# An antibody Fv against ribosomal protein bS18

We start with an antibody Fv modelled against a helix and its neighbouring loops on the small ribosomal subunit protein bS18, from a Candidatus Gottesmanbacteria bacterium.

Target sequence: MRRQYKQSRRPRIIKGRKCYFCENKTFPVYKEVDVLAKFVSERGKIIARLKTGVCNKHQSILTKEVKRARFMAILPYVVRASA

Starting design: VH: QVQLQESGPGLVKPSQTLSLTCTVSAYSISSDDLWNWIRQHPGKGLEWIGYIRQGGITNYNPSLKSRVTISRDTSKNQFSLKLSSVTAADTAVYYCARIDVLEISVSWGQGTTLTVSS VL: DIQMTQSPSSLSASVGDRVTITCRASQNIGDFLAWYQQKPGKVPKPLIYSASELESGVPSRFSGSGSGTDFTLTISSLQPEDVATYFCHQLGSGPFTFGAGTKLELK

Folding the sequences together gives this model.
Amino acid sequence: MRRQYKQSRRPRIIKGRKCYFCENKTFPVYKEVDVLAKFVSERGKIIARLKTGVCNKHQSILTKEVKRARFMAILPYVVRASA
Amino acid sequence: QVQLQESGPGLVKPSQTLSLTCTVSAYSISSDDLWNWIRQHPGKGLEWIGYIRQGGITNYNPSLKSRVTISRDTSKNQFSLKLSSVTAADTAVYYCARIDVLEISVSWGQGTTLTVSS
Amino acid sequence: DIQMTQSPSSLSASVGDRVTITCRASQNIGDFLAWYQQKPGKVPKPLIYSASELESGVPSRFSGSGSGTDFTLTISSLQPEDVATYFCHQLGSGPFTFGAGTKLELK
């Protein structure tokens, strides 16, 4: 049926977009893997804030949380991952 | 600033089980970090023994796994090492250490010397 | 197990010299590498974490570089208090292994 045409037609612009975390009133968190993936290239590098629009504050947190997520992936995991 | 302090006997006889305790202050061991035991043999390098983390999950150095138990007591903010069937080769300075999983940095305890001698 | 090959095993240098110590990992460990300074009878003192991040309170003459398998600790201008043994420590895969150490002495 009818979409929210005007809302749907205003996606976040790749360049010059506002900070995702400021707009959504949230912070980068290592457990939110799908969210972090938006800011990591297919080669595994964190995408520059000039391309993503992430502000300085949240970019600093994002960098640390992505690194934490990578480190946690090498650990034996909860309950059954360790066997 | 997290502080770690080892305690235990200075001397253990061969074939006995050594038991060491790390008391942690200014930080909770219930946090999702790695709570490690590391040892250093006289005049030699460092050897990682293992860790315990949130949920009581342990990971041990395969070379020591059959003899090692690491446990924790969250009510006392302590974690412990037991190493069974010790020999002279187990003589070392034993350290407890926290690996901060956010920064991937290590905070060391003070170290305690353990000698295995008849 | 990841082997950490640290070189040189020992070196002598003069005050003011640039000192370079290397560690090579047998497998890719990303940037999960730390450097420590240890003086006789003392606990290892953290210098560098995450391959290149300077620990709080460590003089800026210390720096770390590298990623993957090849890592370097540099002292830009050696001071007398830098006489110690230096170790690298990999946190990329258990068991978390250490380099054999580099004993640094003054000429």

Binder residues are labelled VH or VL and numbered sequentially along each chain. CDR-H3 lies against the target helix, where VH Ile99, Val101 and Ile104 join VH Leu34 and VL Phe32 around target Phe71. CDR-H2 covers target Leu75 to Tyr77, while VH Glu103 and VL Asp31 form salt bridges with target Lys64 and Lys67, respectively. Every structure and outcome here is computed, and no affinity is measured.

1. We begin with VH Val101→Ile and VL Phe32→Trp. The valine touches target Arg68, Phe71 and Met72, and the phenylalanine touches target Lys67, Arg70 and Phe71. Predicted binding is greatly reduced, with no reliable pose. Both side chains grow, so they may crowd the target's Phe71.

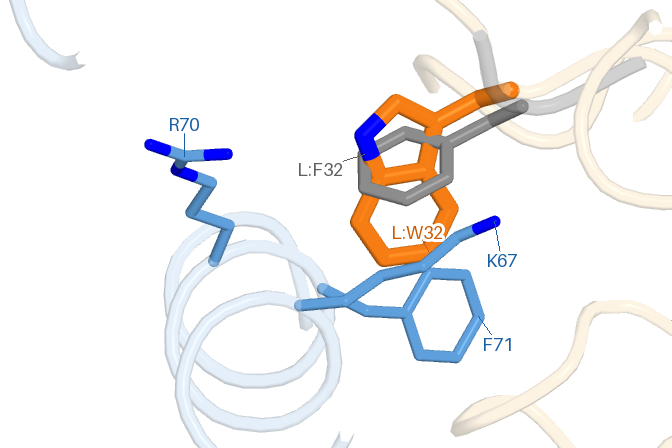
VL Phe32→Trp is laid onto the earlier pose, old side chain in gray and new in orange, with target Lys67, Arg70 and Phe71 in blue. Dashes in these pictures mark polar contacts in a single prediction; a bond that most other predictions lack is treated as absent in the text.

2. Again from the start, VH Gln54→Glu changes a CDR-H2 residue with no consistent target contact. The variant scores below the working design and cannot be placed with confidence. It adds a negative charge, but the contacts do not explain the loss.

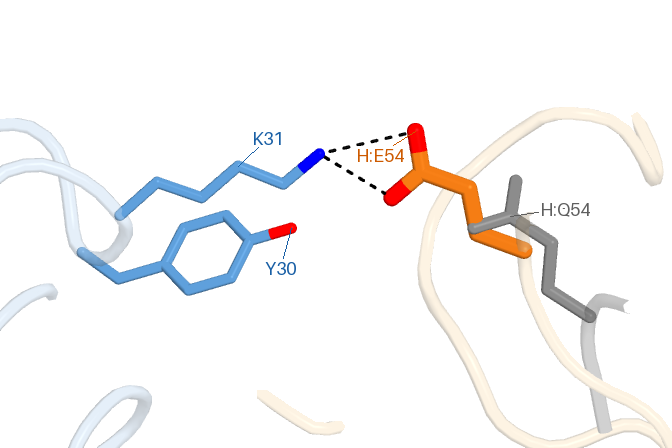
VH Gln54→Glu is shown with target Tyr30 and Lys31.

3. VH Val101→Pro and VH Leu102→Val alter neighbours in CDR-H3. The first rests on target Arg68, Phe71 and Met72, the second on target Lys64 and Arg68. Predicted binding is improved, and this becomes the working design. Both positions keep their partners, VH Val102 adds target Lys67, and that lysine trades its VL contacts for a salt bridge with VH Glu103. VH Asp32 now reaches target Met72, and VH Gln54 hydrogen-bonds to target Lys31. Proline and beta-branched valine both restrict the backbone, so together they may steady the loop.

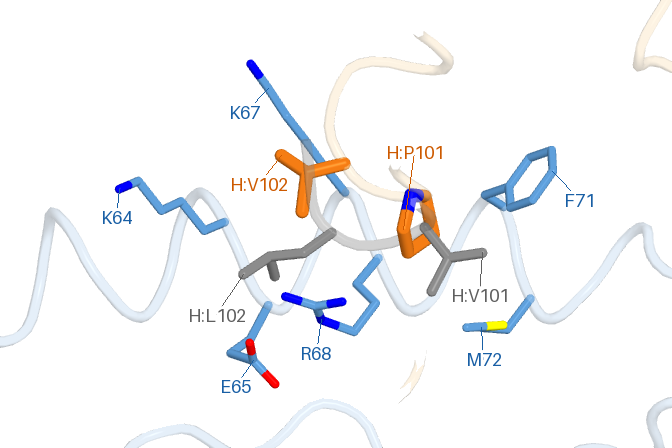
VH Val101→Pro and Leu102→Val appear with target Lys64, Lys67, Arg68, Phe71 and Met72.

4. Next come VH Arg53→Tyr and VH Pro101→Leu. Both old residues touch target Met72, and the proline also meets target Arg68 and Phe71. The pair is predicted to diminish binding sharply, leaving no trustworthy pose. Losing the proline's rigidity is one possible cause.

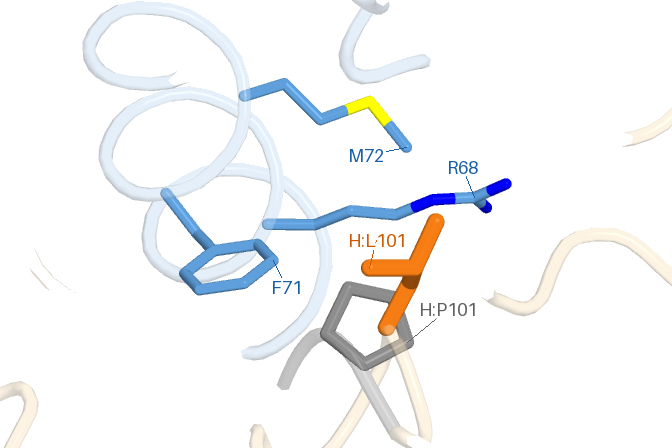
VH Pro101→Leu is drawn with target Arg68, Phe71 and Met72.

5. This trial combines VH Leu34→Phe with VL Gly94→Tyr. The leucine sits against target Phe71 and Leu75, while the glycine has no regular partner. The variant scores far below the working design, and its placement is uncertain. An aromatic ring may not fit the leucine's space, though neither mutation is tested alone.

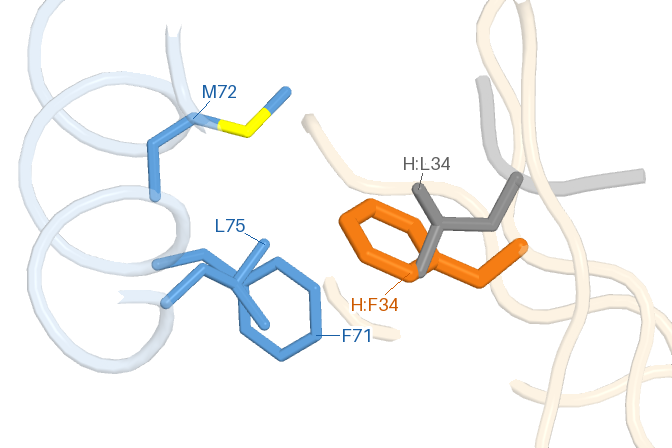
VH Leu34→Phe is shown beside target Phe71, Met72 and Leu75.

6. In CDR-H1, VH Asp32→Pro replaces a residue that hydrogen-bonds to target Tyr30 and lies against it and target Met72. The mutation is predicted to boost binding, and we carry it forward. The proline contacts target Tyr30 and Arg68, with a backbone hydrogen bond to the arginine. VH Leu34 gains target Met72 and VH Gln54 hydrogen-bonds to target Tyr30, although VH Ile99 leaves target Phe71 and VH Glu103 loses its bridge to target Lys67. The ring probably offers the tyrosine a nonpolar surface while holding the backbone toward the arginine.

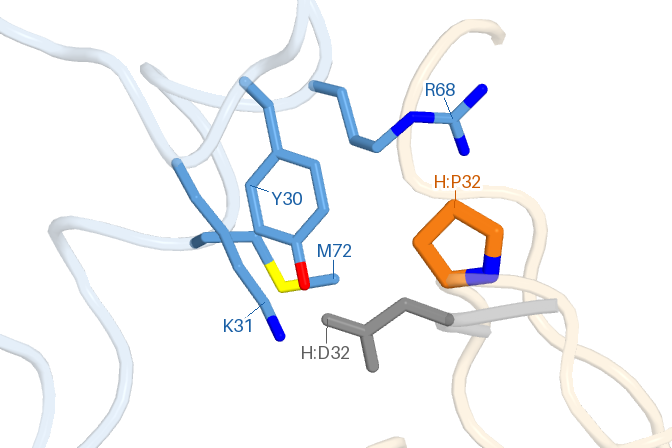
VH Asp32→Pro appears with target Tyr30, Lys31, Arg68 and Met72.

7. VH Tyr51→Phe and VH Asn59→Asp change residues touching target Leu75 and Pro76, respectively. Predicted binding is essentially unchanged, so the working design stays. Both contacts survive, though VH Arg53 loses target Leu75. This suggests that neither the hydroxyl nor the amide is essential.

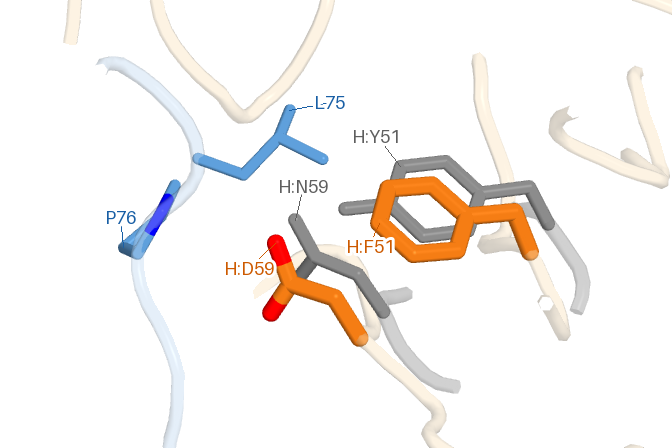
VH Tyr51→Phe and Asn59→Asp are drawn with target Leu75 and Pro76.

8. Now consider VH Leu34→Val with VH Val102→Thr. The leucine contacts target Phe71, Met72 and Leu75, and the valine lies along target Lys64, Lys67 and Arg68. Together they are predicted to be very harmful, and no dependable pose emerges. The shorter VH Val34 may fall short of its hydrophobic patch, while threonine may put a hydroxyl against the carbon stems of the basic side chains.

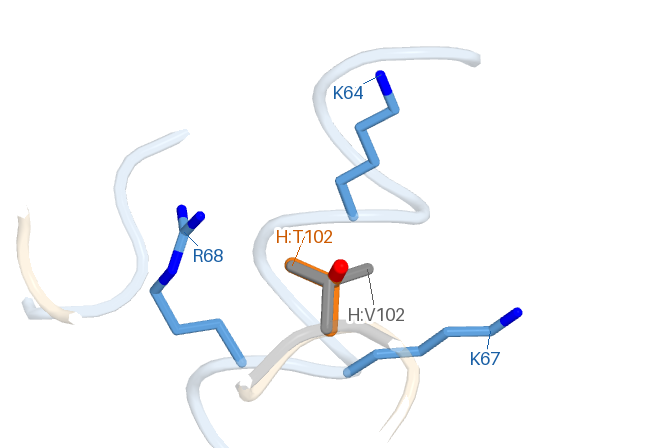
VH Val102→Thr is shown with target Lys64, Lys67 and Arg68.

9. VH Gln54→Glu returns, alongside VH Ile104→Val. The glutamine now hydrogen-bonds to target Tyr30, and the isoleucine touches target Phe71. This variant scores above the working design and replaces it. Both contacts persist, VH Ile99 and VL Leu91 close on target Phe71, and VH Glu103 regains target Lys67. The smaller valine may let its neighbours approach, and glutamate is a good acceptor for a tyrosine hydroxyl. Given trial 2, either the glutamate's setting matters or the valine outweighs its cost.

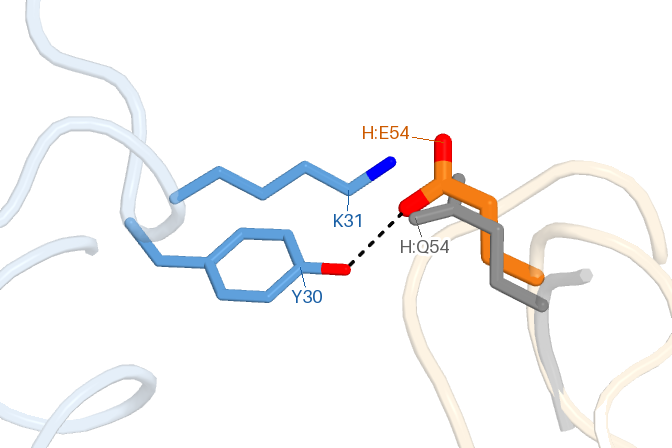
VH Gln54→Glu appears beside target Tyr30 and Lys31.

10. We turn to VH Val102→Gln and VL Phe32→Glu. The valine meets target Lys64, Lys67 and Arg68, and the phenylalanine meets target Phe71 and Ile74. Predicted binding is strongly reduced, with no clear pose. Both mutations make a nonpolar contact polar, and a carboxylate beside hydrophobic residues is likely costly, even on so basic a target.

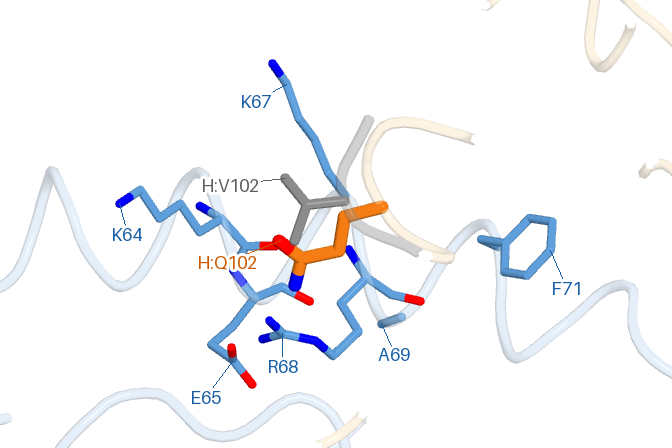
VH Val102→Gln is overlaid on the earlier pose, with target Lys64, Lys67, Arg68 and Phe71.

11. VH Leu34→Ile is paired with VH Gly56→Arg. The leucine touches target Phe71, Met72 and Leu75, and the glycine makes no lasting contact. The pair is predicted to be harmless but no help, and is not kept. Isoleucine holds the same partners, the arginine finds no stable one, and VH Ile57 picks up target Tyr77. The patch apparently accepts different branching at the same size.

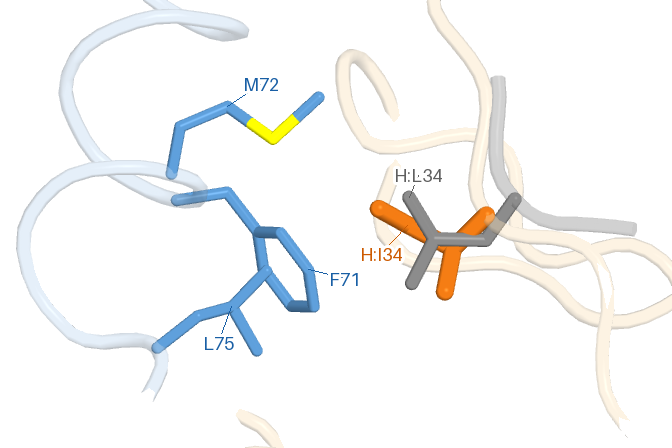
VH Leu34→Ile is drawn with target Phe71, Met72 and Leu75.

12. VH Glu54→Asn and VH Pro101→Leu change a hydrogen-bond partner of target Tyr30 and the ring against target Arg68, Phe71 and Met72. The result scores far below the working design and lacks a convincing pose. Asparagine may be too short for the bond, and leucine may loosen CDR-H3.

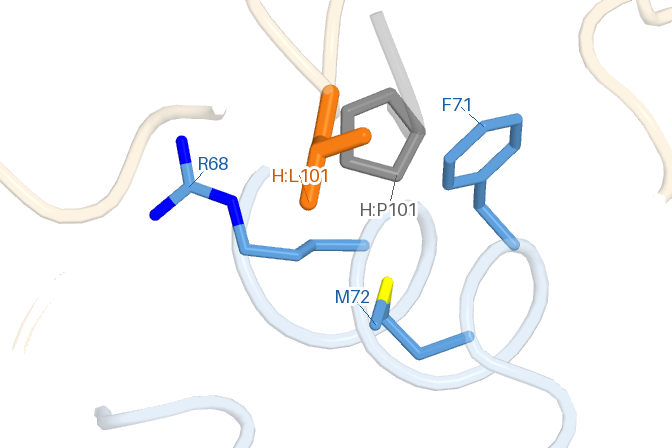
VH Pro101→Leu is shown against target Arg68, Phe71 and Met72.

13. VH Asp33→Asn and VL Gly92→Val alter residues that only graze target Arg68 and Ile74, respectively. Predicted binding is greatly reduced, and the pose is unresolved. Such light contacts explain little, but the charge may matter near the arginine, or the glycine's site may have no room for a side chain.

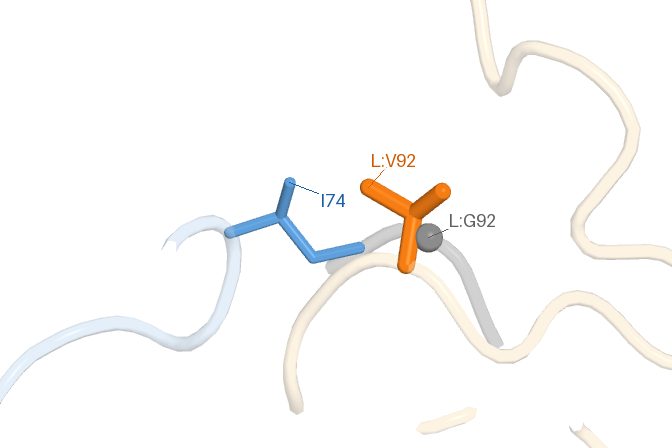
VL Gly92→Val is laid onto the earlier pose near target Ile74.

14. Here VH Asn59→Gly accompanies VL Gly94→Tyr. Both old residues just brush target Pro76. The combination is predicted to be helpful and enters the working design. VH Gly59 has no stable contact, while VL Tyr94 settles against target Pro76. VL Phe96 gains target Phe71, and VL Phe32 loses target Ile74. Aromatic rings stack well on proline, and removing the asparagine may make room. The tyrosine's presence in trial 5 shows that it does not guarantee a gain.

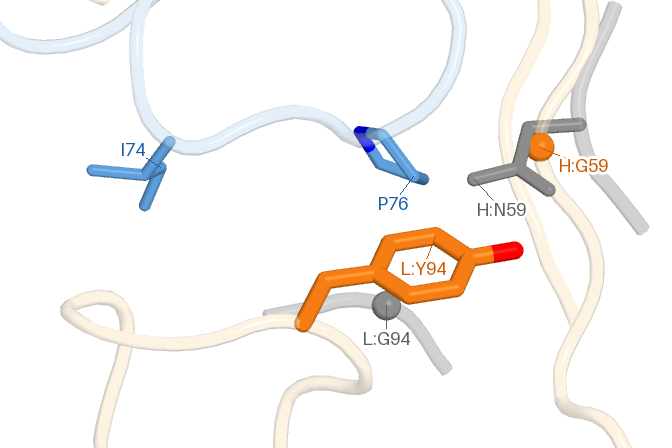
VL Gly94→Tyr and VH Asn59→Gly appear with target Ile74 and Pro76.

15. VH Arg53→Tyr and VH Pro101→Leu recur on this new background. The arginine now touches target Leu75, and the proline still meets target Arg68, Phe71 and Met72. They are predicted to diminish binding greatly. The leucine keeps the proline's partners, and the tyrosine contacts target Met72 and hydrogen-bonds to target Tyr30. However, VH Asp33 loses a salt bridge with target Arg68, and VH Leu34 loses target Met72. The new side chains may be displacing CDR-H1.

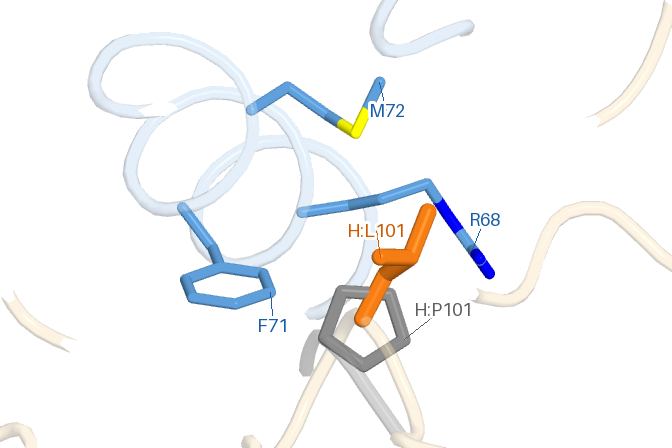
VH Pro101→Leu appears with target Arg68, Phe71 and Met72.

16. VH Pro32→Trp and VH Val102→Gln replace residues that share target Arg68. The proline also touches target Tyr30, and the valine target Lys64 and Lys67. The variant scores far below the working design, with no reliable placement. Tryptophan's bulk could disrupt the backbone hydrogen bond, and glutamine may again suit the helix poorly.

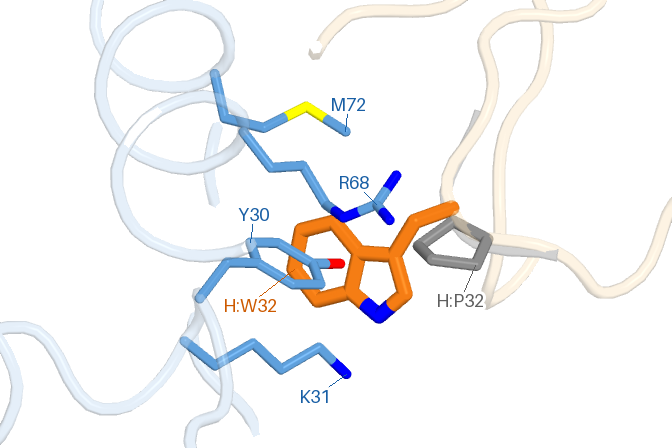
VH Pro32→Trp is overlaid on the earlier pose, with target Tyr30, Lys31, Arg68 and Met72.

17. VH Ile99→Asp comes with VL Gly92→Leu. The isoleucine rests on target Phe71, and the glycine skims target Ile74. These mutations are predicted to be very harmful, and the model finds no firm pose. Burying a charge against the ring is a plausible cause, as is crowding in CDR-L3.

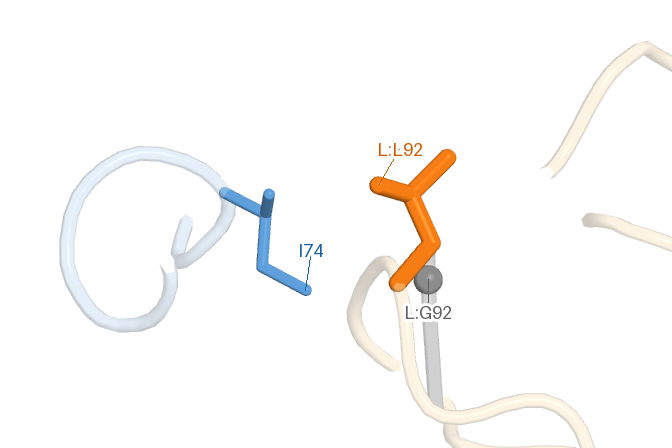
VL Gly92→Leu is laid onto the earlier pose beside target Ile74.

The best design is therefore that of trial 14, carrying VH Pro32, Glu54, Gly59, Pro101, Val102 and Val104, plus VL Tyr94. It scores far above the start, and its interface is predicted with confidence.

Final design: VH: QVQLQESGPGLVKPSQTLSLTCTVSAYSISSPDLWNWIRQHPGKGLEWIGYIREGGITGYNPSLKSRVTISRDTSKNQFSLKLSSVTAADTAVYYCARIDPVEVSVSWGQGTTLTVSS VL: DIQMTQSPSSLSASVGDRVTITCRASQNIGDFLAWYQQKPGKVPKPLIYSASELESGVPSRFSGSGSGTDFTLTISSLQPEDVATYFCHQLGSYPFTFGAGTKLELK

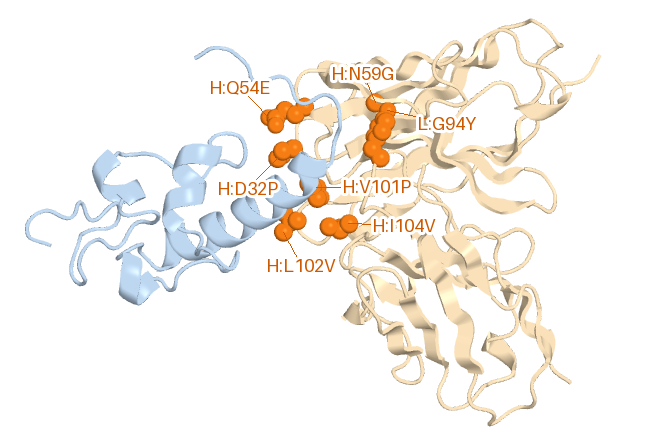
The whole final complex shows the target in pale blue and the binder in pale orange, with side chains that differ from the start as orange spheres.

So what does this target want? The predictions favor a close nonpolar enclosure for target Phe71, built from VH Leu34, Ile99, Pro101 and Val104 with VL Phe32 and Phe96. They favor proline at VH 32, a proline and valine pair at VH 101 and 102, and a leucine-sized side chain at VH 34. Around that core, VH Asp33 and Glu103 pair with target Arg68 and Lys67, and VH Glu54 hydrogen-bonds to target Tyr30, though its value may depend on context. Aromatic rings at VH 51 and VL 94 cover target Leu75 and Pro76, the latter alongside glycine at VH 59.

The warnings are less certain because they come from paired mutations. The predictions disfavor polar replacements at VH 99, VH 102 and VL 32, bulkier residues at VH 32 and VH 101, a change of size at VH 34, and branched side chains in place of VL Gly92.